The starting design is a 94-residue helical minibinder set against a DUF192 domain-containing protein from Candidatus Parvarchaeota.

Target sequence: MKERCDFYKNRKIIAKEVKYCRSFSSKVLGLMFTSSPGQGAFLPDVKDIHMNFVRFELRVIWLDKNFKVVHQTIARKWRLYNGPEEAQHVLELPVDKRYNIKVGDKLEIKIYGNKK

Starting binder sequence: MLEKLKQQLIEAMGPESRKNLEMIMRMPPDQLEKQIQFNELITKMIEALLAAHAAGEENDDFDDAELATKEKDLPTVKLMLAFLKRIRKEQRAQ

This is the structural model for those sequences.
């Protein structure tokens, strides 16, 4: 089973079963060529993203080293997006669901699942 | 040559891609170079993943179905890279 992660704000779950992109290849290739964003993807230690070959828009949330939301946007196809200077991580979520996430929010992550 | 590559990409990615391809054709040279470099990285990475899989390595991030999707679309990635490089060639000739 591949690694997944859940995100919480004030002990309330706000995004669940998000793909945890540990490897460099999973961070670069992300959701390319997939038919659906699924539950989204989390890219630790990433500031800059691309939307090449991604078939859908994504809500992109940048987190600092303390998992505070420092910026978010709706990313469009075939564009490159650079995070703000203080960004340390990226959370990519589907656009068709509303998430209660605002700049300044502090999130908590729980990683689970494992390959043997 | 450029229009041929554009048409091949439209056939591979669908008619809705036309607007994005036309936007790419108008990219300033510095943005185009970043796109070329990034698409070279994507190409090399997919090739490396497929080679490792063919050699029997397990992949922690992509299952067989996900790797098959990437393999199926690798020709389109290479076609896009060729398209980007042709745009650069024509910009340099102007």
């Amino acid at each position: 089973m591949k690694e997944r992660c859940d995100f919480y704000k004030n002990r309330k779950i706000i995004a669940k079963e998000v793909k945890y992109c540990r490897s460099f290849s999973s961070k670069v290739l992300g959701l390319m060529f997939t038919s659906s964003p699924g539950q989204g993807a989390f890219l630790p230690d990433v500031k800059d993203i691309h939307m090449n070959f991604v078939r859908f828009e994504l809500r992109v949330i940048w987190l600092d080293k303390n998992f505070k939301v420092v910026h978010q946007t709706i990313a469009r196809k075939w564009r490159l997006y650079n995070g703000p200077e203080e960004a340390q991580h990226v959370l990519e979520l589907p656009v068709d669901k509303r998430y209660n996430i605002k700049v300044g929010d502090k999130l908590e992550i729980k990683i689970y699942g494992n390959k043997k | 040559m450029l229009e041929k590559l554009k048409q091949q990409l439209i056939e591979a990615m669908g008619p809705e891609s036309r607007k994005n391809l036309e936007m790419i054709m108008r990219m300033p040279p510095d943005q185009l170079e970043k796109q070329i470099q990034f698409n070279e990285l994507i190409t090399k990475m997919i090739e490396a993943l497929l080679a490792a899989h063919a050699a029997g390595e397990e992949n922690d991030d992509f299952d067989d179905a996900e790797l098959a999707t990437k393999e199926k679309d690798l020709p389109t990635v290479k076609l896009m890279l060729a398209f980007l490089k042709r745009i650069r060639k024509e910009q340099r000739a102007q």

The binder's third helix lays Leu41, Ile42, Met45 and Ile46 across a largely hydrophobic patch formed by target Phe24, Ser25, Val28, Leu29 and Met32. Its fourth helix covers target Phe33 and Phe53, and its second meets target Trp78. Polar links include a hydrogen bond from binder Gln35 to target Asn52 and salt bridges to target Lys2 and Arg55. Nothing here has been measured: all structures and effects on binding are computed predictions.

## Design 1: p.Gln35Met

Methionine replaces binder Gln35, the helix 3 residue that hydrogen-bonds to target Asn52. The edit is predicted to leave the binder holding on about as tightly. Met35 rests against target Asn52 and Leu80, so nonpolar contact may make up for the lost bond. The start remains the best design so far.

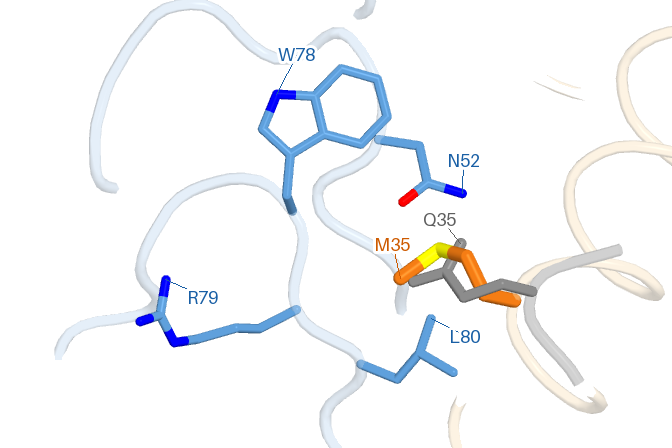
The p.Gln35Met site, with the old side chain gray, the new one orange, and target Asn52, Trp78, Arg79 and Leu80 blue. These views use one predicted model apiece and draw its polar contacts as dashes; some don't hold up in repeat predictions, and the text doesn't count them.

## Design 2: p.Asp60Glu

Binder Asp60, in a loop, lies against target Lys115. Compared with the start, the glutamate variant's predicted binding is judged equivalent. The longer acid only grazes target Lys115 and Lys116, suggesting that extra reach buys little here. The edit is not kept.

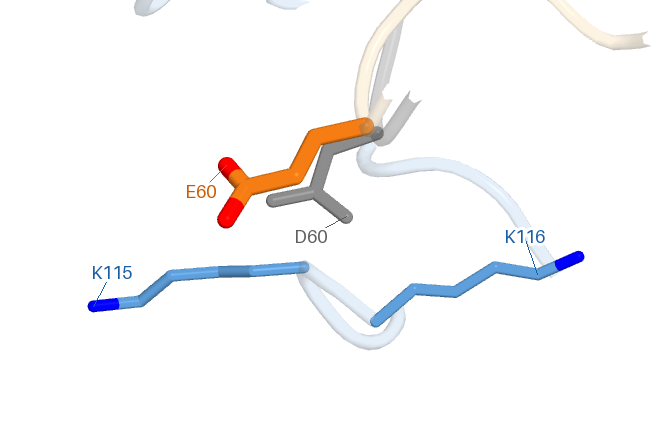
The p.Asp60Glu site with target Lys115 and Lys116.

## Design 3: p.Leu49Ala

Binder Leu49, on helix 3, just brushes target Ser25 and Leu29. The alanine variant's modelled binding underperforms the start. Ala49 makes no lasting target contact, and binder Met45 loses touch with target Leu29. Leucine probably supports the surrounding packing more than its light contacts suggest, and it stays.

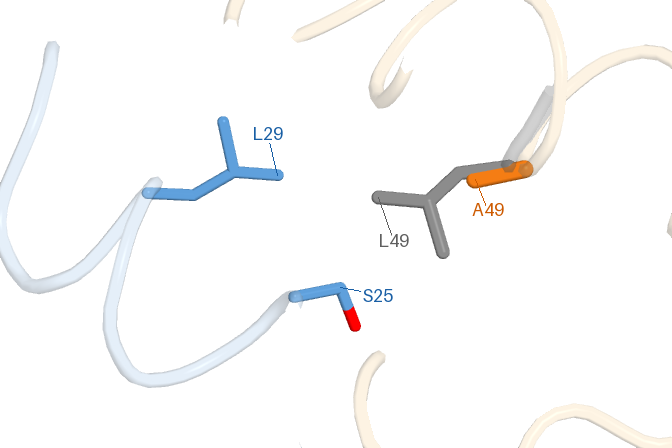
The p.Leu49Ala site with target Ser25 and Leu29.

## Design 4: p.Met45Val

Binder Met45, on helix 3, sits against target Phe24, Ser25, Val28 and Leu29. When valine is introduced, the predicted complex is tighter. Val45 keeps the same partners, and binder Ile42 gains contact with target His50. A compact, branched side chain may fit this patch with less flexibility to lose on binding. This becomes the best design so far.

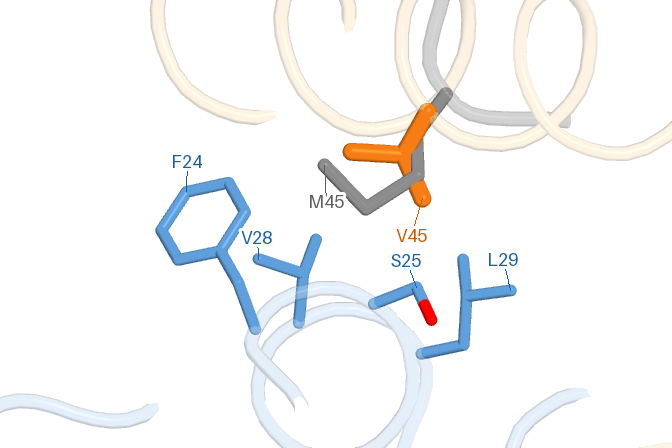
The p.Met45Val site with target Phe24, Ser25, Val28 and Leu29.

## Design 5: p.Met13Tyr

In the Val45 design, binder Met13 reaches from helix 1 to target Phe53 and Trp78. If tested, the tyrosine variant is expected to come out behind that design. Tyr13 keeps both partners and adds target Phe33, while binder Ile42 picks up target Phe53. These gains do not explain the result, though a rigid ring with a polar tip may be awkward to bury. Met13 stays.

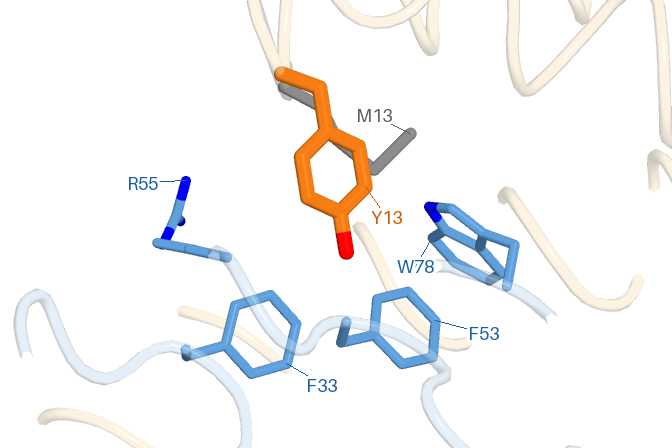
The p.Met13Tyr site with target Phe33, Phe53, Arg55 and Trp78.

## Design 6: p.Lys70Phe

Binder Lys70, on helix 4, leans on target Leu29. Phenylalanine is predicted to leave the binder gripping the target more tightly. Phe70 touches both target Leu29 and Phe33, and binder Thr69 now meets that same phenylalanine. An aromatic ring likely suits this greasy surface better than a charged side chain does. The edit joins Val45 in the best design so far.

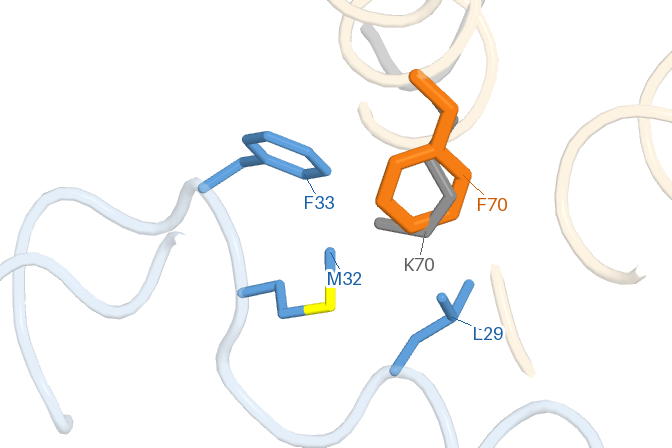
The p.Lys70Phe site with target Leu29, Met32 and Phe33.

## Design 7: p.Met23Tyr

Binder Met23, on helix 2, now contacts target Trp78 and Arg79. Against the best design so far, the tyrosine variant's computed binding is judged much the same. Tyr23 retains only target Arg79, which suggests that this position's contact with the tryptophan is dispensable. Methionine is retained.

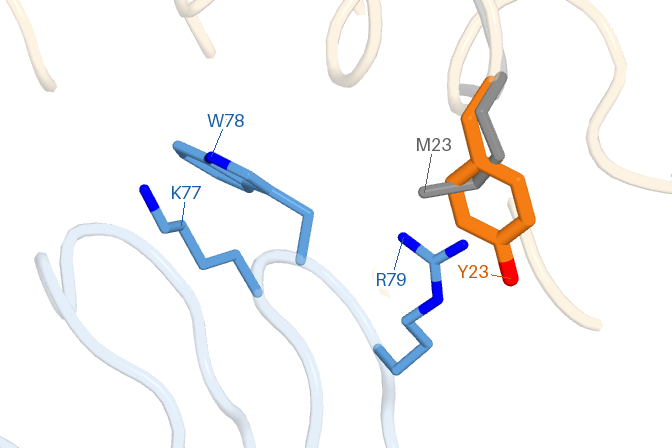
The p.Met23Tyr site with target Lys77, Trp78 and Arg79.

## Design 8: p.Asn39Tyr

Binder Asn39, on helix 3, makes only glancing contact with target Asn52 and Phe53. The tyrosine variant's predicted binding parallels the best design so far. Tyr39 presses against both and hydrogen-bonds to target Asn52. Elsewhere, binder Ile46 and Thr76 gain contacts with the target's aromatic residues while binder Met23 and Met80 lose some, so the changes may cancel. The edit is set aside.

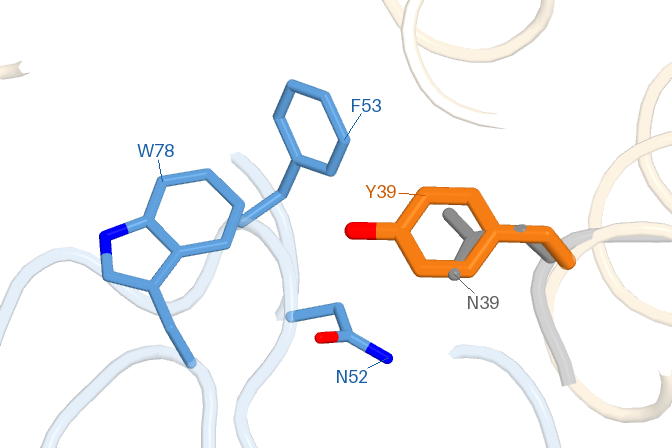
The p.Asn39Tyr site with target Asn52, Phe53 and Trp78.

## Design 9: p.Phe62Asn

Binder Phe62, in the loop before helix 4, covers target Ser25, Ser26 and Leu29. When asparagine is introduced, the modelled complex is about as tight as before. Asn62 has no persistent target contact, and binder Asp61 no longer rests on target Ser26, although binder Ile46 gains target Phe33. The ring apparently contributes less than its contacts imply. Phe62 is carried forward.

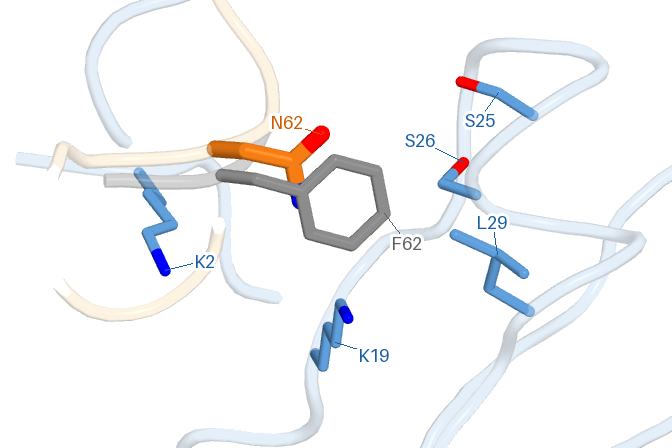
The p.Phe62Asn site with target Lys2, Lys19, Ser25, Ser26 and Leu29.

## Design 10: p.Met13Ile

Isoleucine replaces binder Met13, which touches target Phe53 and Trp78. In a binding test, this variant would be expected to finish level with the best design so far. Ile13 keeps only target Trp78, while new hydrogen bonds join binder Asn20 to target Arg79 and the backbone of binder Asp61 to target Lys2. The position seems to accept aliphatic side chains more readily than tyrosine. The edit is not adopted.

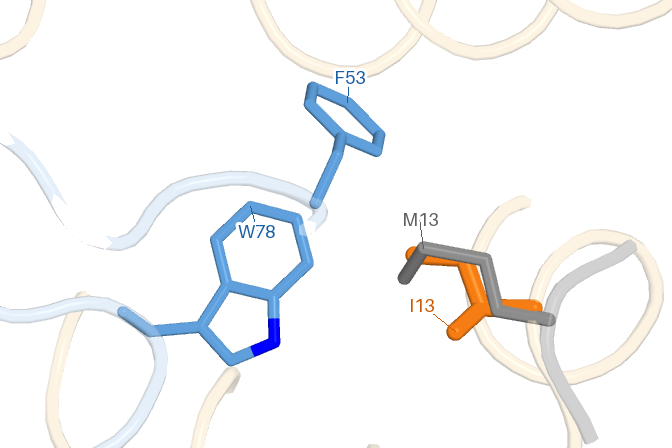
The p.Met13Ile site with target Phe53 and Trp78.

## Design 11: p.Phe62Ile

Binder Phe62, lying over target Ser25, Ser26 and Leu29, becomes isoleucine. By prediction, this leaves binding about as tight. Ile62 reaches only target Ser26, and binder Asp61 forms hydrogen bonds to that serine and to the backbone of target Arg22. Together with the asparagine result, this suggests an adaptable loop. The best design so far is unchanged.

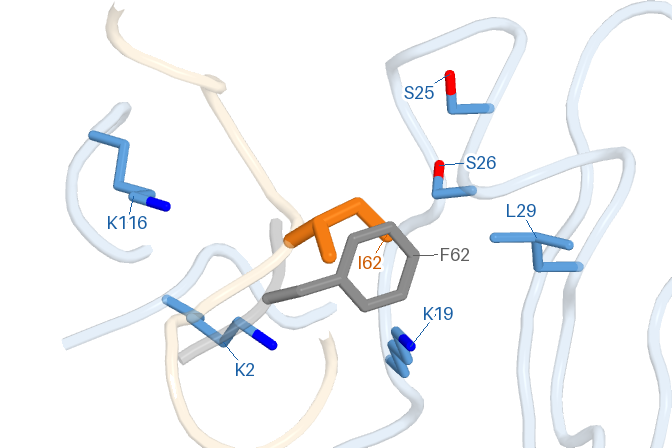
The p.Phe62Ile site with target Lys2, Lys19, Ser25, Ser26, Leu29 and Lys116.

## Design 12: p.Phe38Thr

Binder Phe38, on helix 3, currently lies against target His50 and Leu80. Set beside the best design so far, the threonine variant is judged better in predicted binding. Thr38 touches only target His50, so the contacts alone do not account for the gain. Perhaps a small polar residue suits the histidine's surroundings better than a bulky ring. Thr38 is carried forward with Val45 and Phe70.

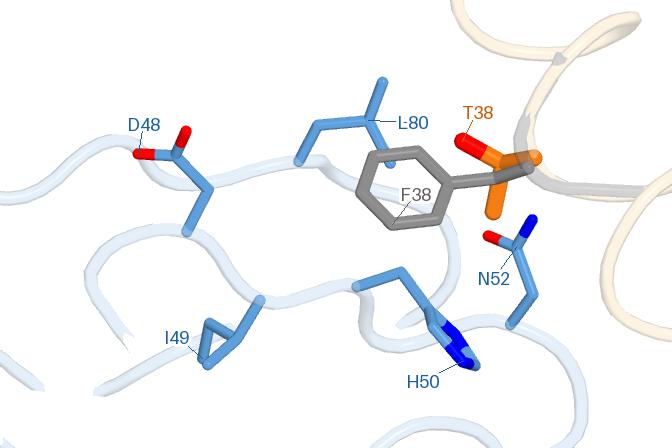
The p.Phe38Thr site with target Asp48, Ile49, His50, Asn52 and Leu80.

## Design 13: p.Met27Tyr

Binder Met27, in the loop after helix 2, skims target Trp78. The tyrosine variant's computed binding roughly matches the best design so far. Tyr27 hydrogen-bonds to the backbone of target Trp78, but that bond may simply replace one to water. Met27 stays.

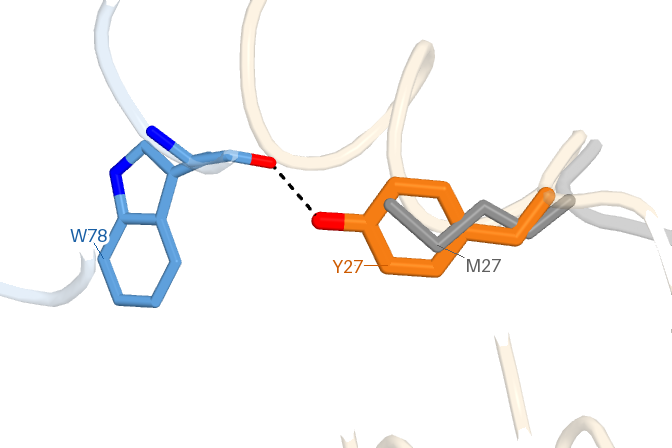
The p.Met27Tyr site with target Trp78.

## Design 14: p.Asp60Pro

Binder Asp60 now has only faint contact with target Lys2 and Lys115. With proline introduced, the complex is essentially no different in predicted strength. Pro60 grazes target Lys2 and Lys116, and binder Val45 loses target Phe24. As with glutamate, the result points to a peripheral loop position. The edit is dropped.

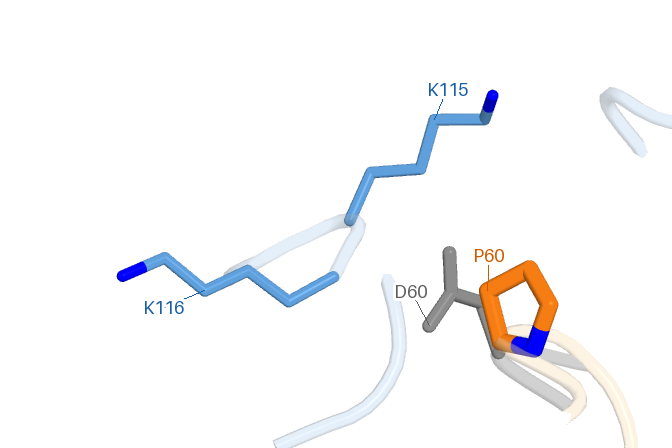
The p.Asp60Pro site with target Lys115 and Lys116.

## Design 15: p.Val45Ile

Binder Val45 nestles among target Phe24, Ser25, Val28 and Leu29. If tested, isoleucine is expected to come out even with the best design so far. Ile45 touches the same residues. Both side chains branch close to the backbone, which may be what distinguishes them from methionine here. Valine stays.

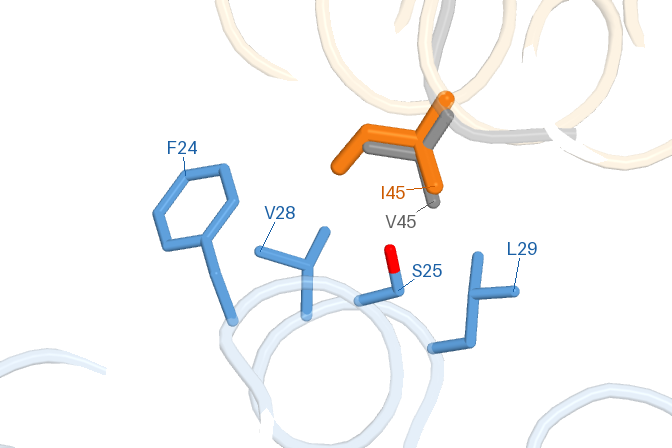
The p.Val45Ile site with target Phe24, Ser25, Val28 and Leu29.

## Design 16: p.Gln35Ala

Binder Gln35 now hydrogen-bonds to target Asn52 and the backbone of target Trp78, and rests on target Leu80. Alanine is predicted to leave the binder less tightly bound. Ala35 loses both bonds and scarcely reaches target Asn52 and Leu80. Since methionine is tolerated in the starting design, the position probably needs enough length to engage the target, whether by bonding or by packing. Gln35 is kept.

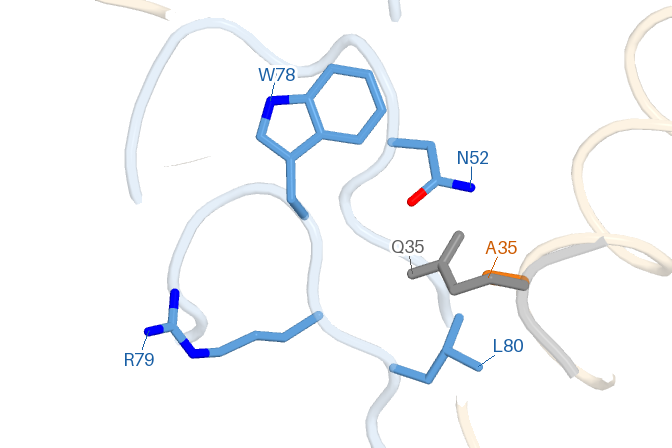
The p.Gln35Ala site with target Asn52, Trp78, Arg79 and Leu80.

## Design 17: p.Asn39Arg

Arginine replaces binder Asn39, which lightly touches target Asn52 and Phe53. This variant's predicted binding falls far short of the best design so far. Arg39 hydrogen-bonds to target Asn52 and lies against it and target Trp78. However, binder Met23 and Ile24 lose that tryptophan, and binder Asp63 loses its salt bridge to target Lys2. Tyrosine is tolerated here, so size alone is an unlikely cause; a long, charged side chain may instead displace helix 2 from the tryptophan. Asn39 stays.

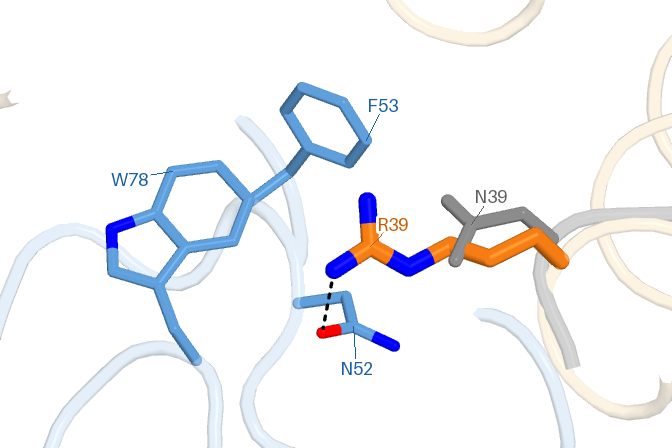
The p.Asn39Arg site with target Asn52, Phe53 and Trp78.

## The best design and what the target wants

The best overall is design 12, p.Phe38Thr/p.Met45Val/p.Lys70Phe. It is predicted to bind far better than the start, and its interface is modelled with confidence.

Final binder sequence: MLEKLKQQLIEAMGPESRKNLEMIMRMPPDQLEKQIQTNELITKVIEALLAAHAAGEENDDFDDAELATFEKDLPTVKLMLAFLKRIRKEQRAQ

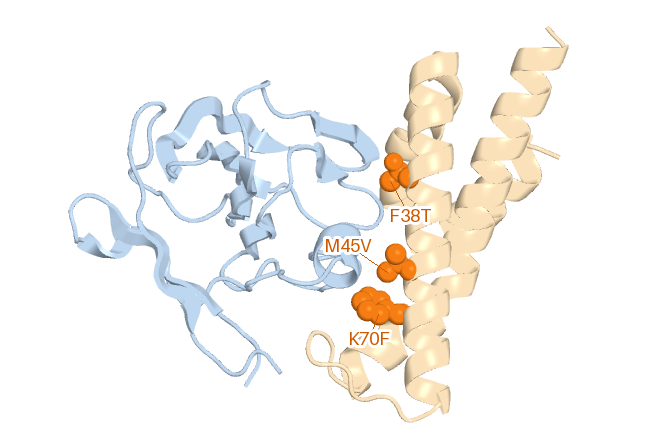
The whole final complex, with the target pale blue, the binder pale orange, and the side chains of p.Phe38Thr/p.Met45Val/p.Lys70Phe as orange spheres.

The predictions favor a binder whose third and fourth helices cover the target's hydrophobic surface at Phe24, Val28, Leu29, Phe33 and Phe53, while its first two helices meet target Trp78. On the binder, they favor valine or isoleucine at 45, leucine at 49, phenylalanine over lysine at 70, and threonine over phenylalanine at 38. Binder position 35 does best with the reach of glutamine or methionine, and position 13 with methionine or isoleucine.

The edits tried at binder positions 23, 27, 60 and 62 make little predicted difference, and an added contact or hydrogen bond is no guarantee of improvement. The predictions argue against trimming binder position 35 or 49 to alanine, placing tyrosine at 13 and, most of all, putting arginine at 39 beside target Trp78.